A tyrosine on one of the target's strands sat in the middle of this binding site, with a glycine on one side and a phenylalanine on the other. The target was a DUF2958 domain-containing protein from an unclassified Sphingomonas, possibly just one domain of it, and the binder was a 64-residue minibinder. All structures and outcomes here came from a model's predictions, and none from an experiment.

The target sequence: MKDYFSDEELALLVENGRRSAAEPDFDPVPVARLFVPDGAASWLLTEIDPSDLDLAYGLCDAGIGLPEEGYFRLTALARPTGVLGAAAERDLRWRAPPGLTLSTFARLAAAAGRIIV

The starting binder: SSRRLDLGELVELAERYFAEFPFPPFVMGEFFALLREGDLAAAQKILEAQAARLQRRRDAEERR

In silico complex, binder last:
């Protein structure tokens, strides 16, 4: 797996995954942003599955005007894609505004046709 | 963990879930990619996880 997260970030993502499975209304603030440097695709991540560290959950914007929450595999994002061949990278300078939860990002993104960060 | 489904059972479950819930296209794409790779356990996990998330969302909307 590409090394996207610090130990602290990974622990938080996994704990979010545990809480989400137990708490139907759990709606955390995104922990990390991934993006394709030469493309339009980006992701806001809130969770990693405790039993499968490749299984992430978040808001996905494939660059087609239809940002949606869902599950995706981190190894799929780490593979180069398209003619330009760039894999997703971690946005090291991005942090979510305090209290701005994933569902709020999703509603704003649906209205805008893209993730607004 | 849940009982492991064989390919036929998994395709049948996916057919029901895709008809019942609005799966994001990228999730359906990952499911079929995992089937193509022969990783039925991972395919089952993503299918069930996404369906459970969509069910919880529908339940929360009905409570309002």

The binder's third helix lay over that tyrosine, Y71, while its second helix and the preceding loop met the same strand between the target's E68 and R73. Each new design made one swap in the best design so far, which at first was the starting binder.

For V27F, the predicted outcome was a loss of affinity. The binder's V27, in the second helix, had rested against the target's G70, and with phenylalanine there the model could not place the binder reliably. Glycine has no side chain, so a neighbor can come very close to its backbone, and an aromatic ring may have needed more room than that allowed.

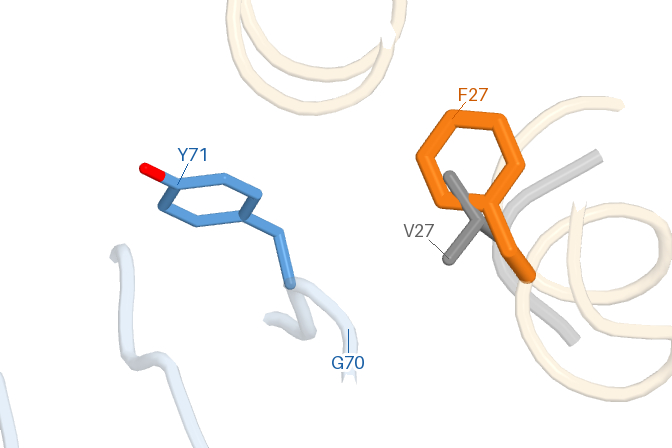
V27F beside the target's G70 and Y71, with the old side chain in gray, the new one in orange and target residues in blue. Dashes in these pictures mark polar contacts in a single prediction; a bond that most other predictions lack is treated as absent in the text.

The R57Y variant was also predicted to lose affinity. In the third helix, the binder's R57 had formed a salt bridge with the target's E69. Tyrosine gave up the positive charge and put a rigid ring in place of a flexible chain. Either might have mattered, but the modelled complex was too uncertain to say.

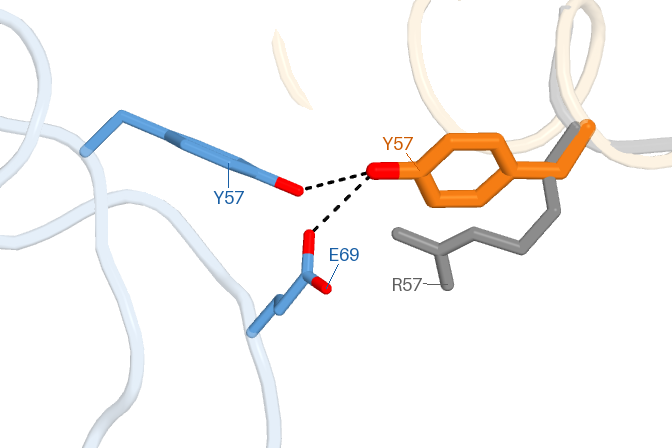
R57Y with the target's Y57 and E69.

Against the best design so far, R56L was computed to bind worse. The binder's R56, one position earlier, had leaned on P24 in a target loop. Leucine might seem a natural partner for proline, yet no dependable binding arrangement emerged. Perhaps the spot called for arginine's reach or its comfort in water.

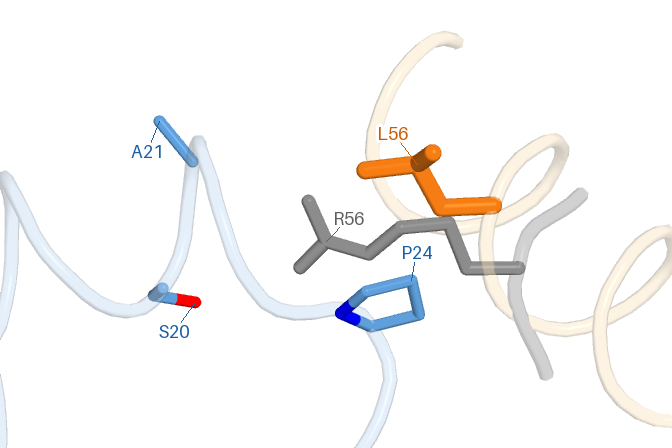
R56L near the target's S20, A21 and P24.

With F26W, the model suggested, binding would probably be compromised. The binder's F26, early in the second helix, had nestled among the target's C60, E68, G70 and F72. Tryptophan kept the aromatic character but left the docking uncertain, which hinted that its larger double ring did not fit the same space.

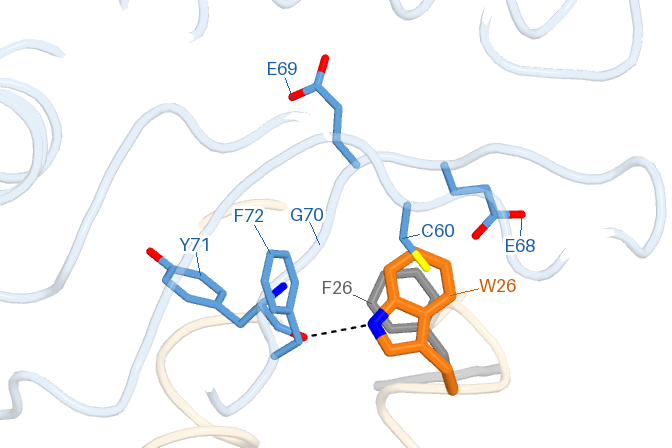
F26W among the target's C60 and residues E68 to F72.

E30L probably left the binder holding the target about as tightly, by the model's estimate. The binder's E30, in the second helix, had only grazed the target's R73 and A76, whereas leucine settled against the target's F72. Elsewhere, the binder's F26 picked up the target's E69, A42 met the target's R73, and I46 reached the target's F72. The extra packing brought no clear predicted benefit, and the swap was not kept.

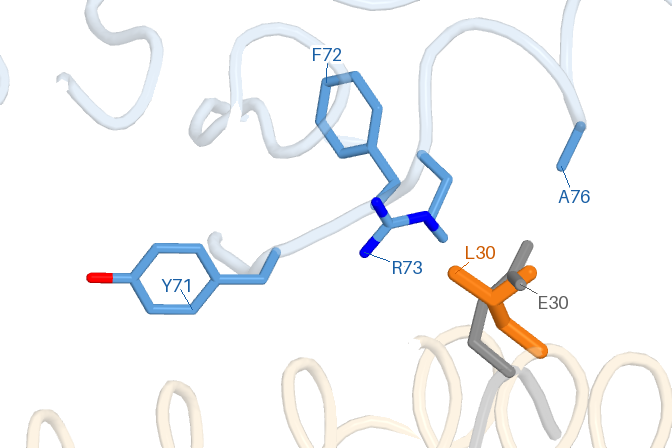
E30L with the target's Y71, F72, R73 and A76.

For R57K, the prediction was essentially no change in affinity. Lysine kept no lasting contact with the target, so the salt bridge from the binder's R57 to the target's E69 appeared dispensable. Set beside the tyrosine result, this suggested that a flexible, positive side chain mattered more than that exact pairing. Arginine stayed.

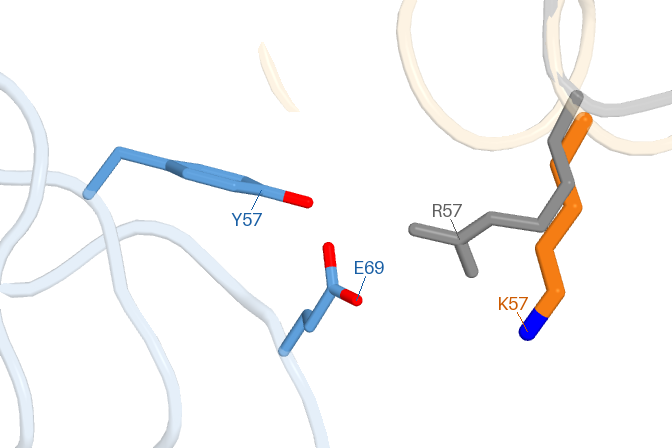
R57K with the target's Y57 and E69.

The P24I variant was predicted to lose a great deal of affinity. The binder's own P24, in the loop leading into the second helix, had sat against the target's E68. With isoleucine, the model found no convincing way to dock the binder. Proline restricts the backbone, and a branched replacement may have both loosened the loop and crowded the contact.

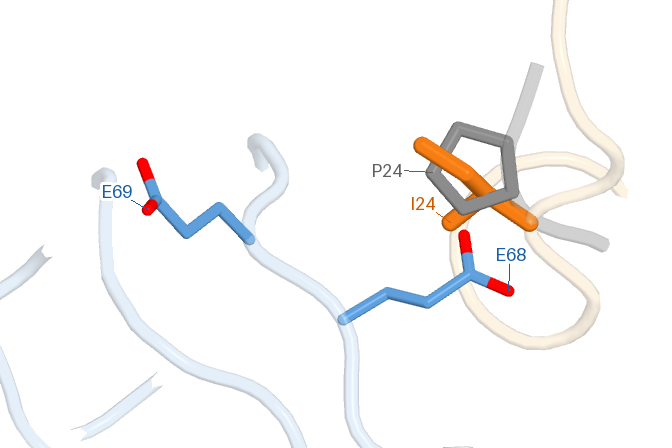
P24I in the binder, beside the target's E68 and E69.

Compared with the best design so far, P24A was expected to bind worse, though the drop was less severe than with isoleucine. Proline's contact with the target's E68 again gave way to an uncertain complex. Since even a small side chain fell short, bulk could not be the whole explanation, and the ring itself was probably useful.

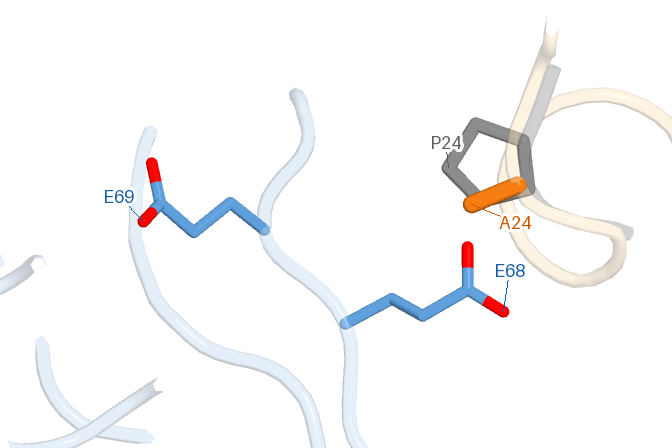
P24A in the binder, beside the target's E68 and E69.

If K45T were made, predicted binding would suffer. From the third helix, the binder's K45 had formed a salt bridge with the target's D49, hydrogen-bonded to its S51, and touched its D52 and L55. The threonine variant could not be positioned with confidence. Short, uncharged and less at home in a helix, threonine was plausibly a poor match for this acidic patch.

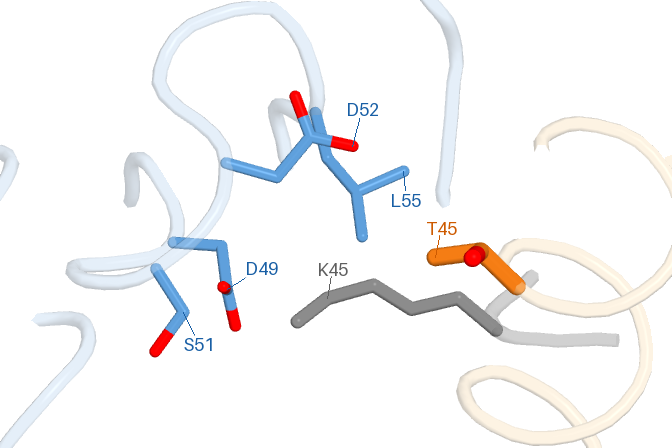
K45T with the target's D49, S51, D52 and L55.

L34Y probably left the binder gripping the target less tightly, according to the model. The binder's L34, in the second helix, had lain against the target's R73. Tyrosine can stack on arginine, but no trustworthy arrangement appeared here. The compact leucine may simply have fitted better against the arginine's hydrocarbon stem.

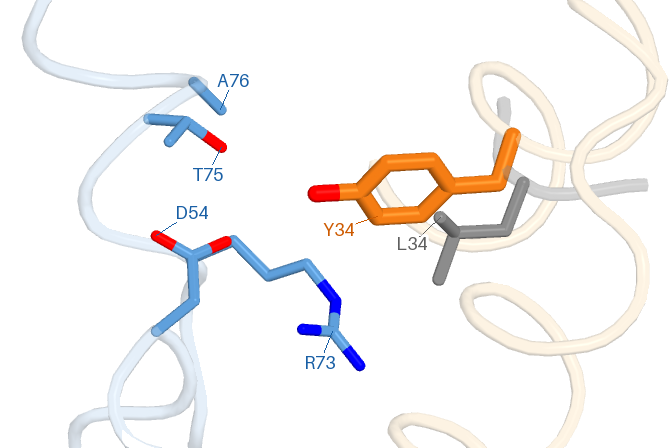
L34Y near the target's D54, R73, T75 and A76.

For Q50H, the computed outcome was a loss of affinity. The binder's Q50, in the third helix, had both pressed against the target's Y71 and hydrogen-bonded to its backbone. Histidine left the binder's placement in doubt. It can form hydrogen bonds too, but a backbone partner offers little give, and the stiffer ring may have missed the geometry that glutamine reached.

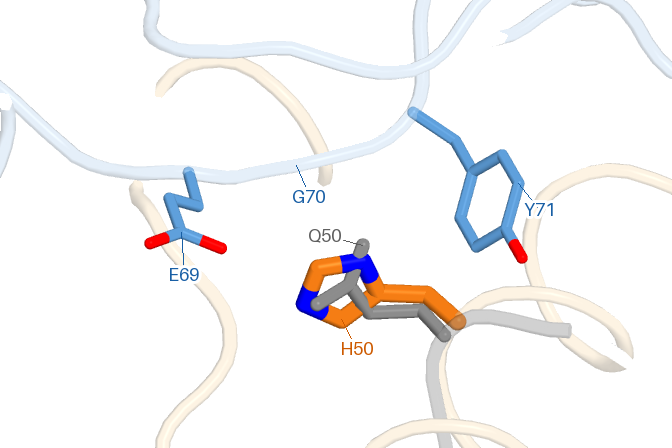
Q50H beside the target's E69, G70 and Y71.

The F26P variant lost affinity heavily in the prediction. It removed the binder ring that had filled the space by the target's C60, E68, G70 and F72, and no reliable complex replaced the original. Proline covers far less surface, and it may also have distorted the start of the helix. Together with tryptophan, it pointed to a spot sized for phenylalanine.

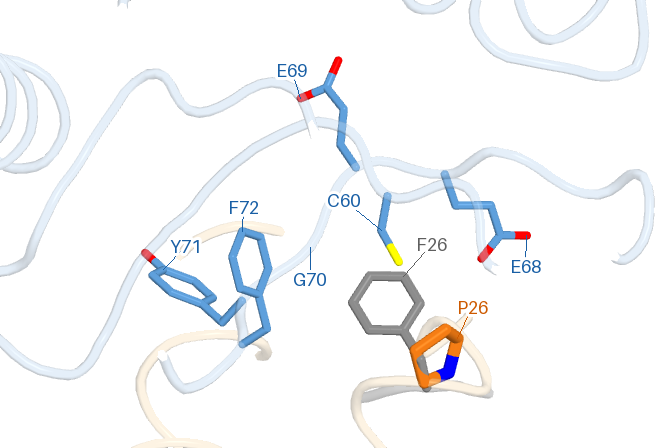
F26P among the target's C60 and residues E68 to F72.

Relative to the best design so far, V27I was predicted to bind far worse. Isoleucine is just one carbon larger than the valine that had met the target's G70, yet the model could no longer settle the binder in place. Both larger residues tried here fitted the idea of a tight space, though the contacts did not explain why isoleucine fared worse than phenylalanine.

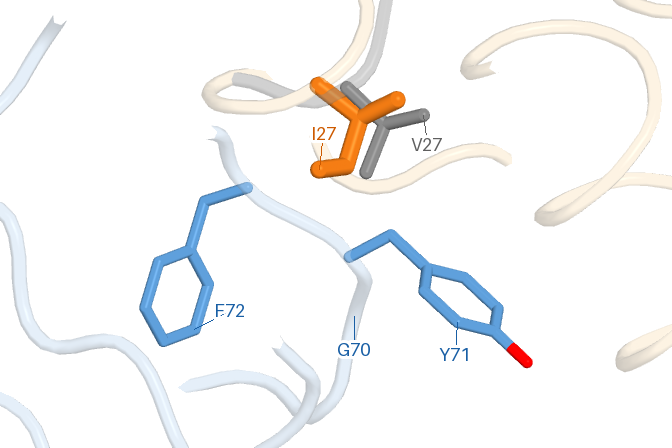
V27I beside the target's G70, Y71 and F72.

With E30G, the model indicated, binding would probably improve. The binder's glutamate had only brushed the target's R73 and A76, and glycine made no persistent contact, so the contacts offered no direct explanation. Leucine had also removed the charge without a gain, so the absence of a side chain may have been what counted, perhaps by letting the helix settle differently. This became the best design so far, and the swap was carried forward.

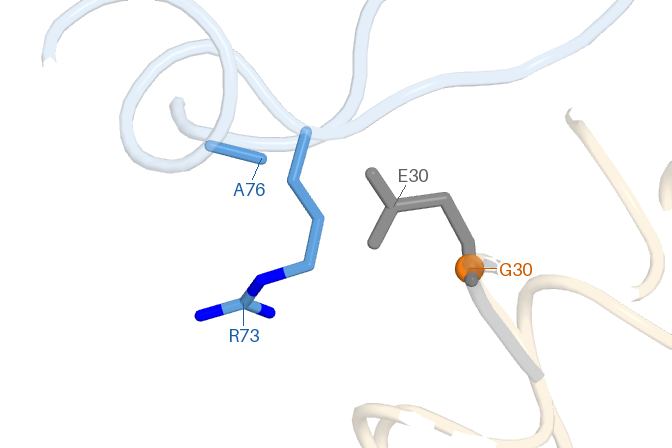
E30G near the target's R73 and A76.

R53H, made on that new background, probably left the binder attached far less tightly, by the model's reckoning. The binder's R53, in the third helix, had hydrogen-bonded to the target's S20 and Y71, formed a salt bridge with its E47, and lain against its Y57 and Y71. Histidine still touched both tyrosines and hydrogen-bonded to Y57, but the other polar links vanished, as did the hydrogen bond from the binder's K45 to the target's S51. A short, mostly neutral ring apparently could not span what arginine had.

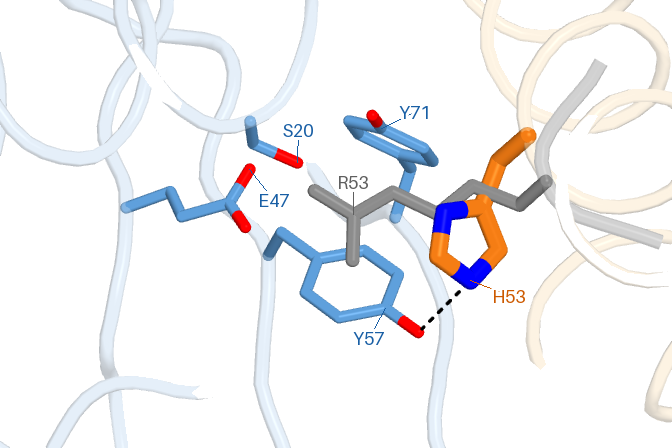
R53H with the target's S20, E47, Y57 and Y71.

For V11E, the predicted outcome was a large gain of affinity. Position 11 lay in the binder's first helix, and neither valine nor glutamate kept any contact with the target, so the interface did not explain the result. Glutamate favors helices more than valine does and may have steadied the binder's fold, but that was only a guess. The swap joined E30G in the best design so far.

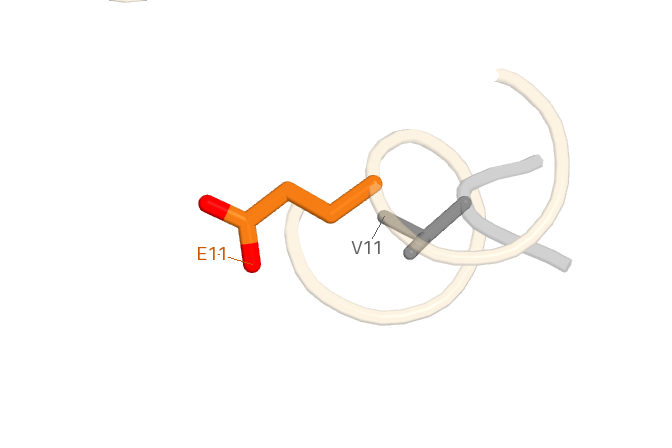
V11E in the binder, with no target residue close enough to be drawn.

The R63M variant was expected to keep about the same affinity. Near the end of the third helix, the binder's R63 had just skimmed the target's P24, and methionine held no regular contact. So peripheral a position probably had little to give or lose, and the swap was left behind.

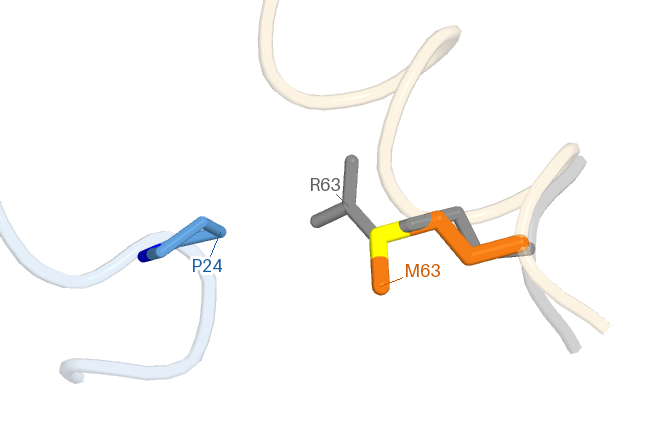
R63M near the target's P24.

The best design overall carried E30G and V11E. It was predicted to bind far better than the starting binder, and its interface was modelled with confidence.

Its sequence: SSRRLDLGELEELAERYFAEFPFPPFVMGGFFALLREGDLAAAQKILEAQAARLQRRRDAEERR

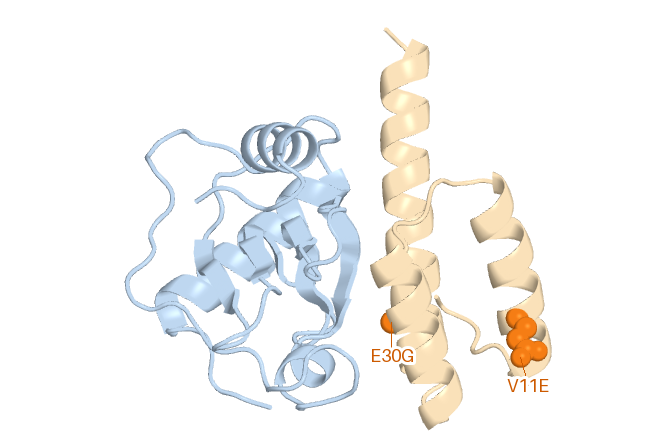
The whole final complex, with the target in pale blue, the binder in pale orange and the side chains that differ from the start as orange spheres.

In that complex, the binder's P25 met the target's L66, E37 formed a salt bridge with the target's R79, and R53 and R57 both hydrogen-bonded to the target's Y57. The binder's K45 and R56 were no longer among the steady contacts, although replacing either had earlier lowered predicted affinity. None of these shifts could be assigned to one swap alone.

For this target, the predictions favored a close fit along the strand around Y71. On the binder, that meant proline at 24 against the target's E68, phenylalanine at 26 by its C60 and F72, a small valine at 27 over its G70, and leucine at 34 against its R73. The binder's I46 and A49, never varied, supplied nonpolar cover for the target's Y71. The favored polar anchors were glutamine at 50 for the Y71 backbone and arginine at 53 for the target's E47, S20 and both tyrosines.

Around the edges, the predictions preferred long, positive side chains at binder positions 45, 56 and 57, along with glycine at 30 and glutamate at 11, neither of which held a contact with the target. They argued against extra bulk at 26, 27 or 34, proline at 26, giving up the proline at 24, and histidine in place of either polar anchor.